Q: The target is DNA 3'-5' helicase II from Pseudomonas cavernicola, with this sequence: MRVRLTDYRSLVHGEKPQIYHAPSLQAESEWLAAEIRTLQEEGFGLQDICVVARTNNLLKAYEKVLGEQGIETRWLSRQADDRSKGGVRLATMHRIKGLEFKCVFMVGINEGVVPLAMAVQSTEDPVEHRLLDLNERALLHVAATRAVRHLLISSHGIHSPYLSA

The starting nanobody, numbered sequentially like the target, is: QVQLVESGGGLVQAGGSLRLSCAASGFTISRAQSWWYRQAPGKEREWVAAIGARRGETWYADSVKGRFTISRDNAKNTVYLQMNSLKPEDTAVYYCNVREPSPGRFREFYWGQGTQVTVSA

Folding the sequences together gives this model.
């Protein structure tokens, strides 16, 4: 089964996700900051927003660049999230399973990152490779469905093949 | 069609002031988000200040809080950056950037060509 990200709708409004293909991480971070400021003006608190990436290393990069834009962040842990504390939540696609946020940014949806190259290139067996690819698509689908009101998707550099058509 | 023209830069001694202007044409600034960024030689572009589309809420980078003020004059279709107590580390090309959200798809940022600010010791 192939479900494309462009086919997702928010749970409440049925709106298509916004997709931004940035030329660089810096350009993507400027876009992220702009969208987060827009959401703040719409009445969302930072704790209503989760920035989701495929890997912890990528999230560390976004933590840095969002901080440079004056946006407080907070990593999600295995423990229950304390919504009385501010800051945009940072999570991997695995960590956000079973949670939901009013606004979700799926960031760094790049070639080699989604699907994660190491996860799908670990085998030369075509059947196993296809199963690993389906698992990566399912992970992306689960993360995308965590958004209640708004889903925003971005890449930097060469975007993920999963964003095509 | 959309053009942003920054002006007001120049050479100023430390402690001085400058006001930068960003005049828009082909675009209505009154309900747009606007930003100032700067780029010093050999460094990455850095965010300086932002003003929101609806209530005109403002945000500032820590390095400029209390010294810089972003504002908007809707009648002149212009965004300003008032820079006081300037320091040599404020030396950079300053860029104005604007955008308005659109339903379903994000509109691209519009950037100006920049204005040079040089702060001498």
């Amino acid at each position: 089964m192939r479900v494309r990200l462009t086919d997702y709708r928010s749970l409440v409004h049925g709106e298509k996700p916004q997709i931004y293909h940035a030329p660089s991480l810096q350009a993507e971070s400027e876009w992220l900051a702009a969208e987060i400021r827009t959401l703040q003006e719409e009445g969302f608190g930072l704790q209503d927003i989760c920035v989701v990436a495929r890997t912890n290393n990528l999230l560390k990069a976004y933590e840095k660049v969002l901080g440079e834009q004056g946006i407080e962040t907070r990593w999600l842990s295995r423990q229950a999230d304390d919504r009385s504390k501010g800051g945009v939540r940072l999570a991997t696609m695995h960590r956000i399973k079973g949670l939901e946020f009013k606004c979700v940014f799926m960031v760094g949806i790049n070639e080699g990152v989604v699907p994660l190259a190491m996860a799908v290139q670990s085998t030369e067996d075509p059947v196993e490779h296809r199963l690993l690819d389906l698992n990566e698509r399912a992970l992306l689908h689960v993360a995308a469905t965590r958004a209640v009101r708004h889903l925003l998707i971005s890449s930097h550099g060469i975007h993920s093949p999963y964003l095509s058509a | 069609q959309v053009q942003l023209v920054e002006s007001g830069g120049g050479l100023v001694q430390a402690g001085g002031s400058l006001r930068l202007s960003c005049a828009a044409s082909g675009f209505t600034i009154s309900r747009a988000q606007s930003w100032w960024y700067r780029q010093a030689p050999g460094k990455e572009r850095e965010w300086v200040a932002a003003i929101g589309a609806r209530r005109g809420e403002t945000w500032y980078a820590d390095s400029v809080k209390g010294r810089f003020t972003i504002s908007r004059d809707n009648a002149k279709n212009t965004v300003y950056l008032q820079m006081n107590s300037l320091k040599p580390e404020d030396t950079a090309v300053y860029y104005c950037n604007v955008r308005e959200p659109s339903p379903g798809r994000f509109r691209e940022f519009y950037w100006g060509q920049g204005t040079q600010v040089t702060v001498s010791a």

A: All structures and outcomes here are computed predictions about the interface, not measurements.

Q: In the binder's CDR2 loop, Arg54 hydrogen-bonds through its backbone to target Glu41. What does Arg54Gly do?

A: It ranks far worse, with no reliable binding pose. Glycine could make the same backbone bond, so the cause may be a floppier loop or the lost positive charge.

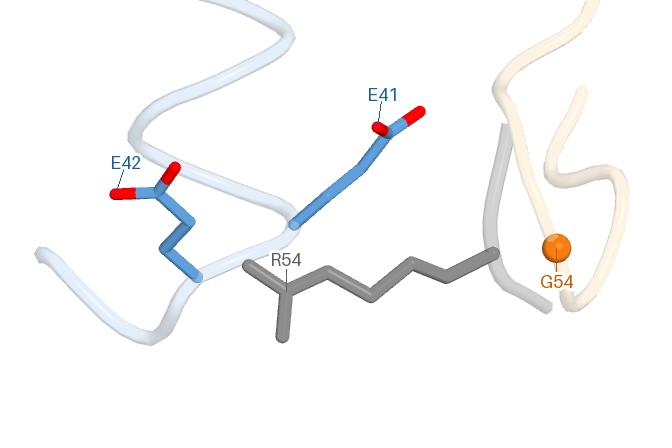
Arg54Gly near target Glu41 and Glu42, with the old side chain gray, the new one orange and target residues blue. Throughout, dashed lines are the polar contacts of just the one model drawn; the text goes by what most predictions agree on, which may be fewer bonds.

Q: What about Arg54Glu + Phe109Asp? Phe109, in CDR3, rests against Glu30, Trp31 and Ala34 of a target helix.

A: This candidate underperforms badly in silico and has no dependable pose. Both substitutions put negative charge near target glutamates, and one removes an aromatic contact, so either could be responsible.

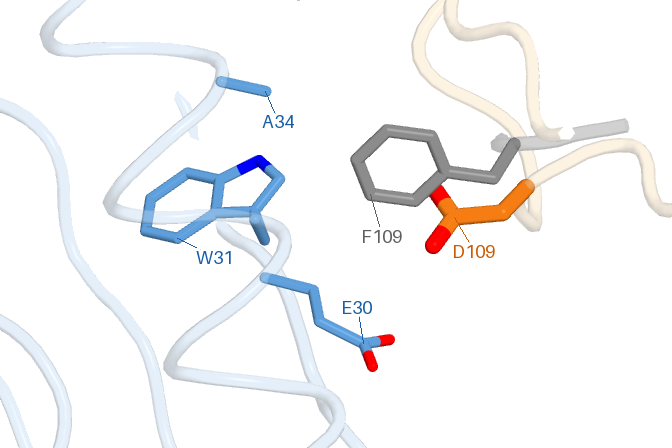
Phe109Asp overlaid on the parent pose, beside target Glu30, Trp31 and Ala34.

Q: And Gly52Val + Arg99Asn? Gly52 in CDR2 grazes target Glu41, while Arg99 in CDR3 contacts target Ala34 and forms a salt bridge with Glu35.

A: The pair is predicted to diminish binding sharply, and its placement is uncertain. Asparagine cannot form that salt bridge, and valine may crowd CDR2.

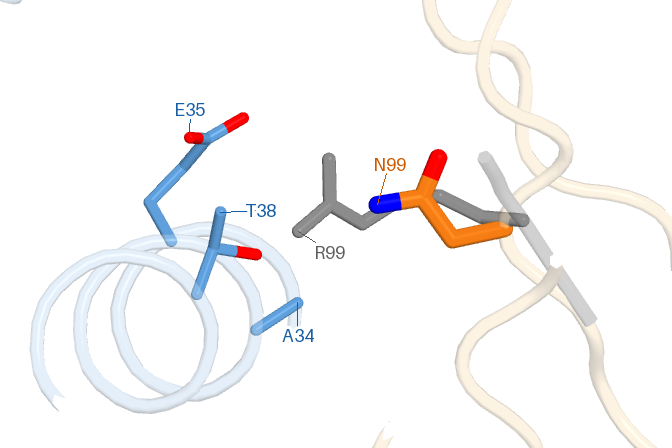
Arg99Asn overlaid on the parent pose, beside target Ala34, Glu35 and Thr38.

Q: How does Arg55Gly + Phe106Trp + Phe109Leu fare? Arg55 in CDR2 brushes target Glu41, Phe106 in CDR3 brushes target Tyr20, and Phe109 lies on the helix.

A: It ranks far worse, again without a trustworthy pose. Leucine may cover the helix less well, but the three effects cannot be separated.

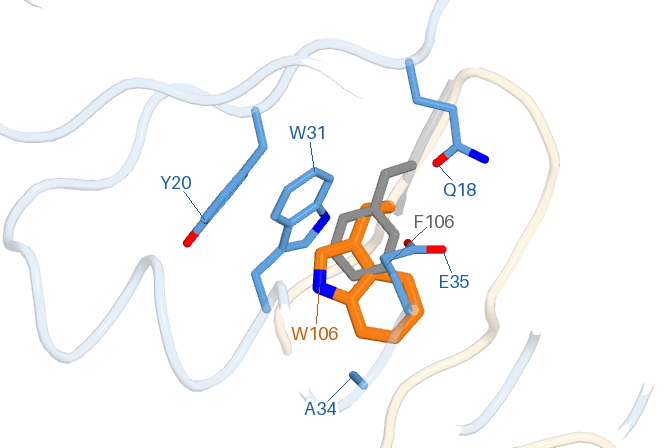
Phe106Trp overlaid on the parent pose, near target Gln18, Tyr20 and Trp31.

Q: Does Gly52Arg, at the position grazing target Glu41, change anything?

A: It underperforms heavily in silico, and no convincing pose emerges. The charge complements glutamate, but there is probably too little room for so long a side chain.

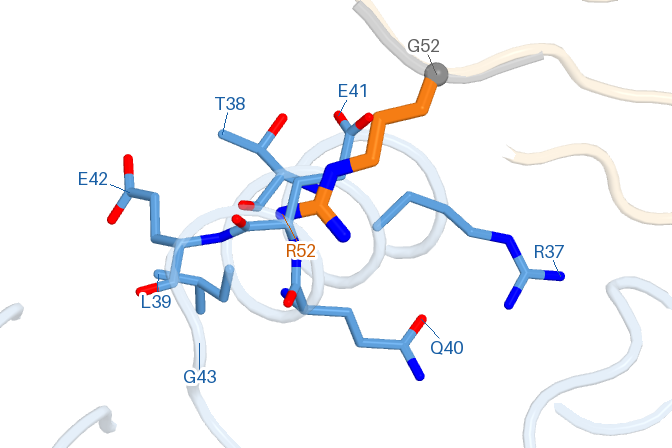
Gly52Arg overlaid on the parent pose, beside target residues Arg37 through Gly43.

Q: What happens with Arg54Lys, where the backbone bonds to target Glu41?

A: It ranks far better and becomes the parent sequence. Lys54 keeps the bond, and binder Arg55 and Gly56 now hydrogen-bond to Glu41 too, although framework Arg45 loses its bond to target Gln26. Lysine may let the loop settle more closely while preserving the positive charge.

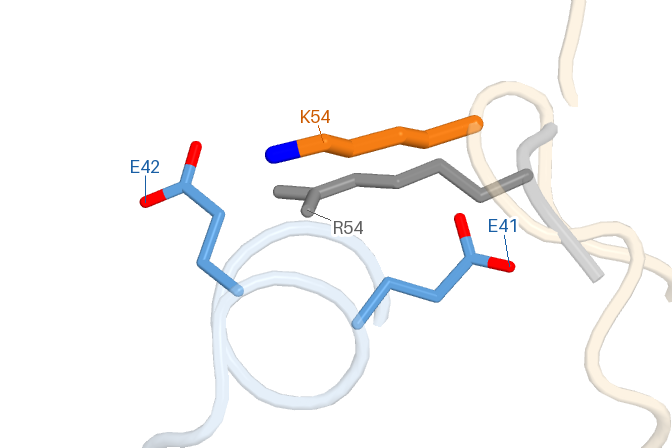
Arg54Lys beside target Glu41 and Glu42.

Q: And Gly52Ser + Pro101Arg? Gly52 only skims target Glu41, and Pro101 in CDR3 skims target Thr38.

A: That candidate ranks worse. Ser52 hydrogen-bonds to Glu41, and Arg101 forms salt bridges with target Glu41 and Glu42. However, binder Gly56 and Glu57 lose their backbone bonds to Glu41, and Gln33 stops packing against target Ala34. The new bridges may come at the expense of the existing fit.

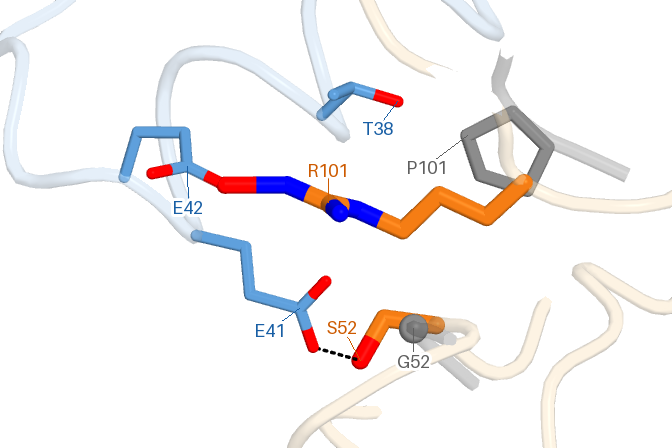
Pro101Arg and Gly52Ser near target Thr38, Glu41 and Glu42.

Q: What about Gly52Ser + Glu57Leu? Gly52 has just that light contact, while Glu57 in CDR2 packs against target Glu41 and bonds to it through the backbone, bringing like charges together.

A: It outperforms the parent sequence in silico and replaces it. Ser52 hydrogen-bonds to Glu41 and Leu57 packs against it, while the backbone bonds from binder positions 53, 56 and 57 disappear. Relief of charge repulsion plausibly helps, though neither substitution is tested alone.

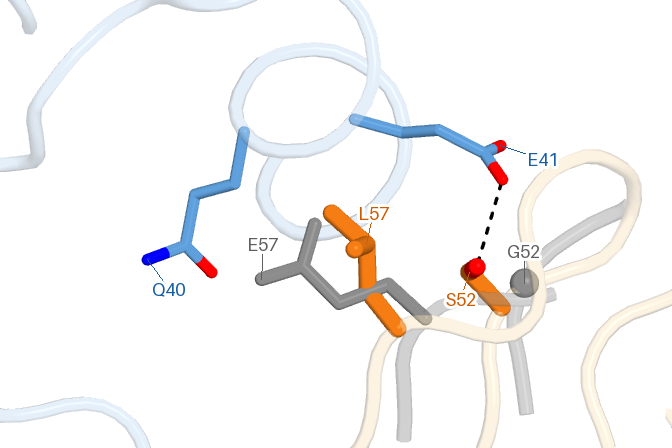
Glu57Leu and Gly52Ser beside target Gln40 and Glu41.

Q: Ile29, in CDR1, has no lasting contact with the target. Does Ile29Leu matter?

A: It is predicted to diminish binding. Leu29 makes no steady contact either, and framework Glu44 moves away from the like-charged target Glu68, so the contacts do not explain the decline.

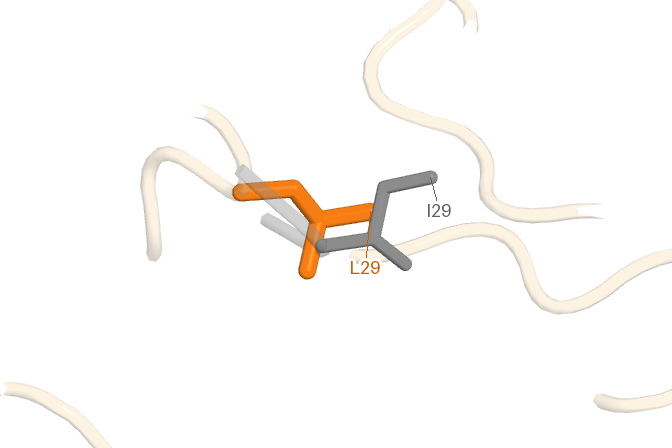
Ile29Leu, with no target residue close enough to draw.

Q: How about Leu57Arg + Arg99Tyr + Phe106Gly? Leu57 touches target Glu41. Arg99 now contacts target Glu30 and Ala34 and hydrogen-bonds to Gln69, while Phe106 lies against target Tyr20, Glu30, Trp31 and Ala34.

A: The candidate ranks far worse. Arg57 bonds to the backbone of target Gln40, and Tyr99 to target Trp31 and Glu35, but Gly106 makes no stable contact. Losing that packing may outweigh the new bonds.

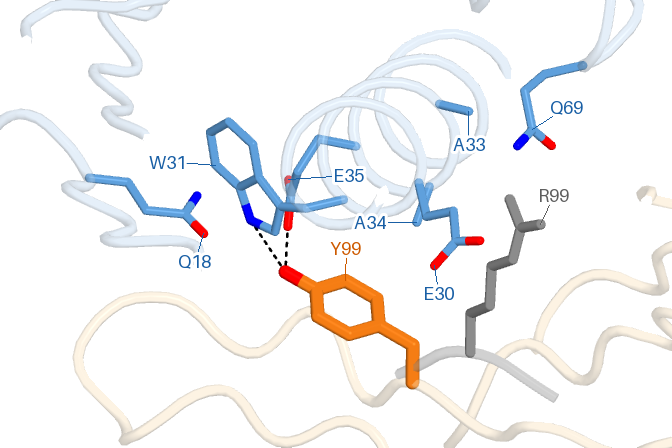
Arg99Tyr among target residues including Trp31, Ala34 and Glu35.

Q: And Trp59Asp + Pro103Ser + Phe106Met? Trp59 in CDR2 covers target Arg37 and Gln40, Pro103 in CDR3 grazes target Gln18, and Phe106 sits by target Tyr20 and the helix.

A: Predicted binding falls steeply, with no credible pose. Aspartate could pair with Arg37 but lacks tryptophan's broad surface, which is one possible cause among three.

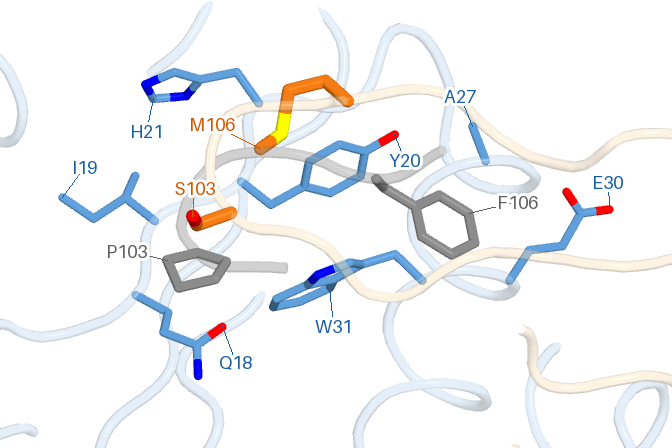
Phe106Met and Pro103Ser overlaid on the parent pose, near target Gln18, Tyr20 and Trp31.

Q: What does Gln33Pro + Phe106Val do? Gln33 in CDR1 hydrogen-bonds to target Thr38 and the Ala34 backbone, and Phe106 spans target Tyr20 and the helix.

A: It underperforms by a wide margin in silico. Pro33 merely brushes Thr38, and Val106 only skims target Gln18 and Ile19. Binder Arg99 regains its salt bridge with target Glu35, but that apparently cannot offset the lost bonds and packing.

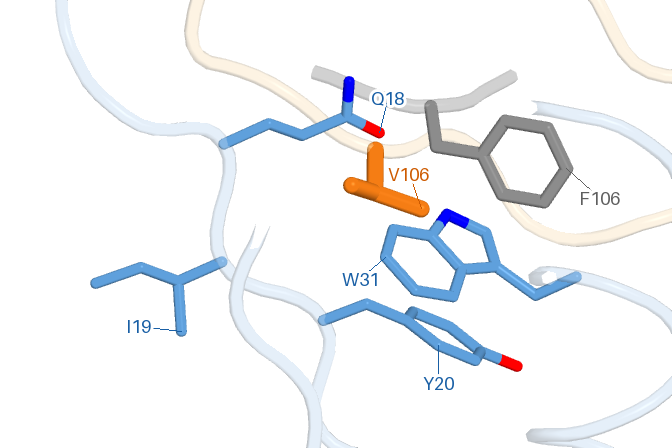
Phe106Val near target Gln18, Ile19, Tyr20 and Trp31, with the parent overlaid on the new pose.

Q: What of Arg55Glu + Glu108His? Arg55 packs against and hydrogen-bonds to target Glu41, while Glu108 in CDR3 sits near the like-charged target Glu30.

A: This ranks far worse. The pose shifts, and neither new residue holds a contact. Repulsion between Glu55 and target Glu41 is a likely contributor, though histidine's role is unresolved.

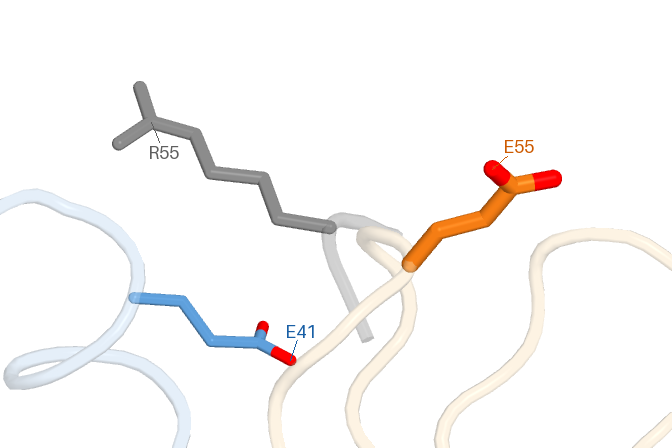
Arg55Glu with target Glu41.

Q: And Arg55Gly alone, at that same contact with target Glu41?

A: It underperforms the parent sequence in silico. Gly55 keeps its backbone bond but loses the packing and the bond to Glu41's own backbone, while contacts around target Arg37 rearrange. This suggests the arginine side chain itself contributes.

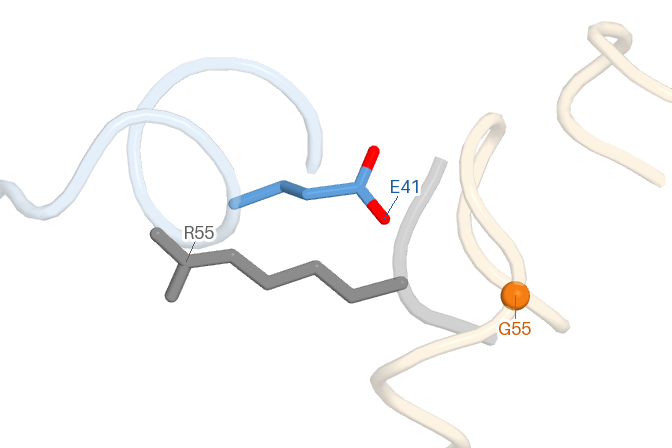
Arg55Gly beside target Glu41, with the parent overlaid on the new pose.

Q: How does Leu57Ile + Arg99Met + Pro101Thr do? Leu57 touches target Glu41, Arg99 reaches target Glu30, Ala34 and Gln69, and Pro101 now rests on target Ala34 and Glu35.

A: It ranks far worse and cannot be placed reliably. Removing a positive charge beside the acidic helix, or loosening CDR3 by replacing proline, could each contribute.

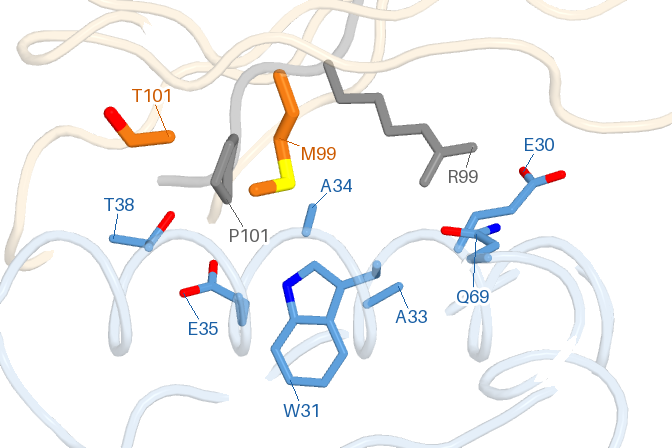
Arg99Met and Pro101Thr near target Glu30, Ala34, Glu35 and Gln69.

Q: What about Ile29Leu + Gly104Glu + Phe106Pro? Ile29 has no steady contact, Gly104 in CDR3 grazes target Ile19, and Phe106 packs against target Tyr20 and the helix.

A: The combination is predicted to boost binding and becomes the parent sequence. Leu29 and Glu104 make no lasting contacts, but Pro106 packs against Gln18 and Tyr20 on a target strand. Binder Ser102 gains a backbone bond to Gln18, Ala53 bonds to target Glu41 again, and Arg99 bridges to target Glu35. Proline may hold CDR3 in a shape suited to the strand.

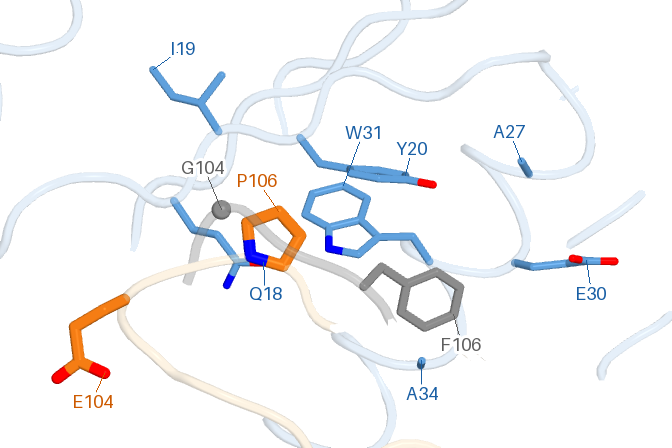
Phe106Pro and Gly104Glu near target Gln18, Ile19 and Tyr20.

Q: Pro106 rests on target Gln18 and Tyr20. What does reverting it with Pro106Phe do?

A: It ranks far worse, so proline stays. Phe106 packs only against target Trp31, and binder Ser102 loses its bond to Gln18. This isolates proline's value in this background and supports a role in shaping the loop.

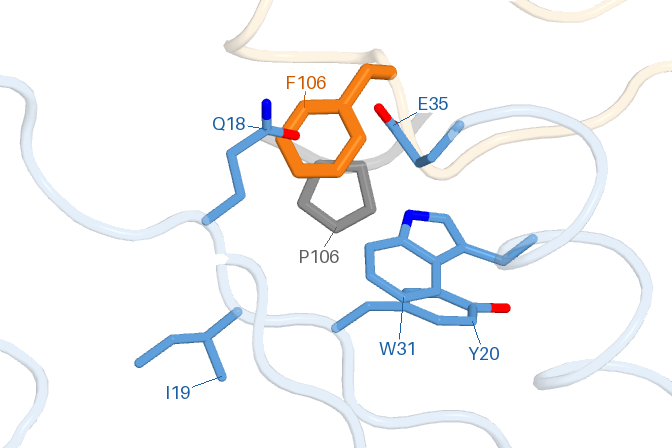
Pro106Phe near target Gln18, Tyr20 and Trp31.

Q: Which design is best overall?

A: The one carrying Ile29Leu + Gly52Ser + Arg54Lys + Glu57Leu + Gly104Glu + Phe106Pro. It ranks far better than the start and has a confidently predicted interface: QVQLVESGGGLVQAGGSLRLSCAASGFTLSRAQSWWYRQAPGKEREWVAAISAKRGLTWYADSVKGRFTISRDNAKNTVYLQMNSLKPEDTAVYYCNVREPSPERPREFYWGQGTQVTVSA

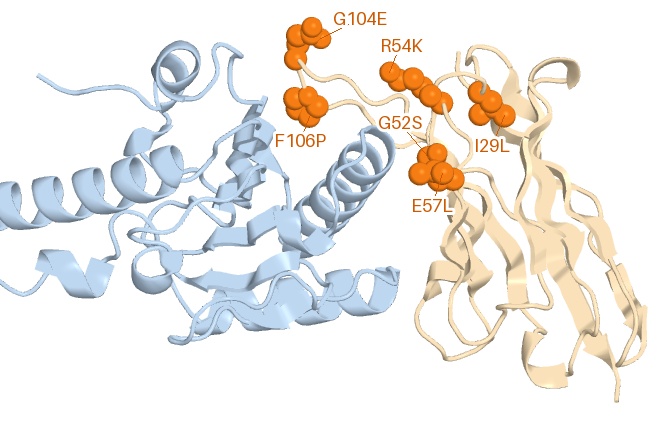
The final complex, with the target pale blue, the binder pale orange and the changed side chains as orange spheres.

Q: What does this target want from a binder?

A: The predictions favor a CDR2 that wraps target Glu41, with a small polar Ser52, positive Lys54 and Arg55, and uncharged Leu57. In CDR3, they favor a rigid Pro106 against target Gln18 and Tyr20, with Ser102's backbone bonding to the strand.

Along the target helix, the best design keeps binder Gln33 bonded to Ala34 and Thr38, Arg99 paired with Glu35, aromatic Trp59 over Arg37 and Gln40, and Phe109 over Glu30, Trp31 and Ala34. These binder positions change only alongside others, so their individual importance is less certain.

The predictions argue against bulk at binder position 52, glycine at 54 or 55, and probably acidic side chains facing target Glu41. Extra salt bridges or hydrogen bonds appear to offer little when the surrounding fit is lost.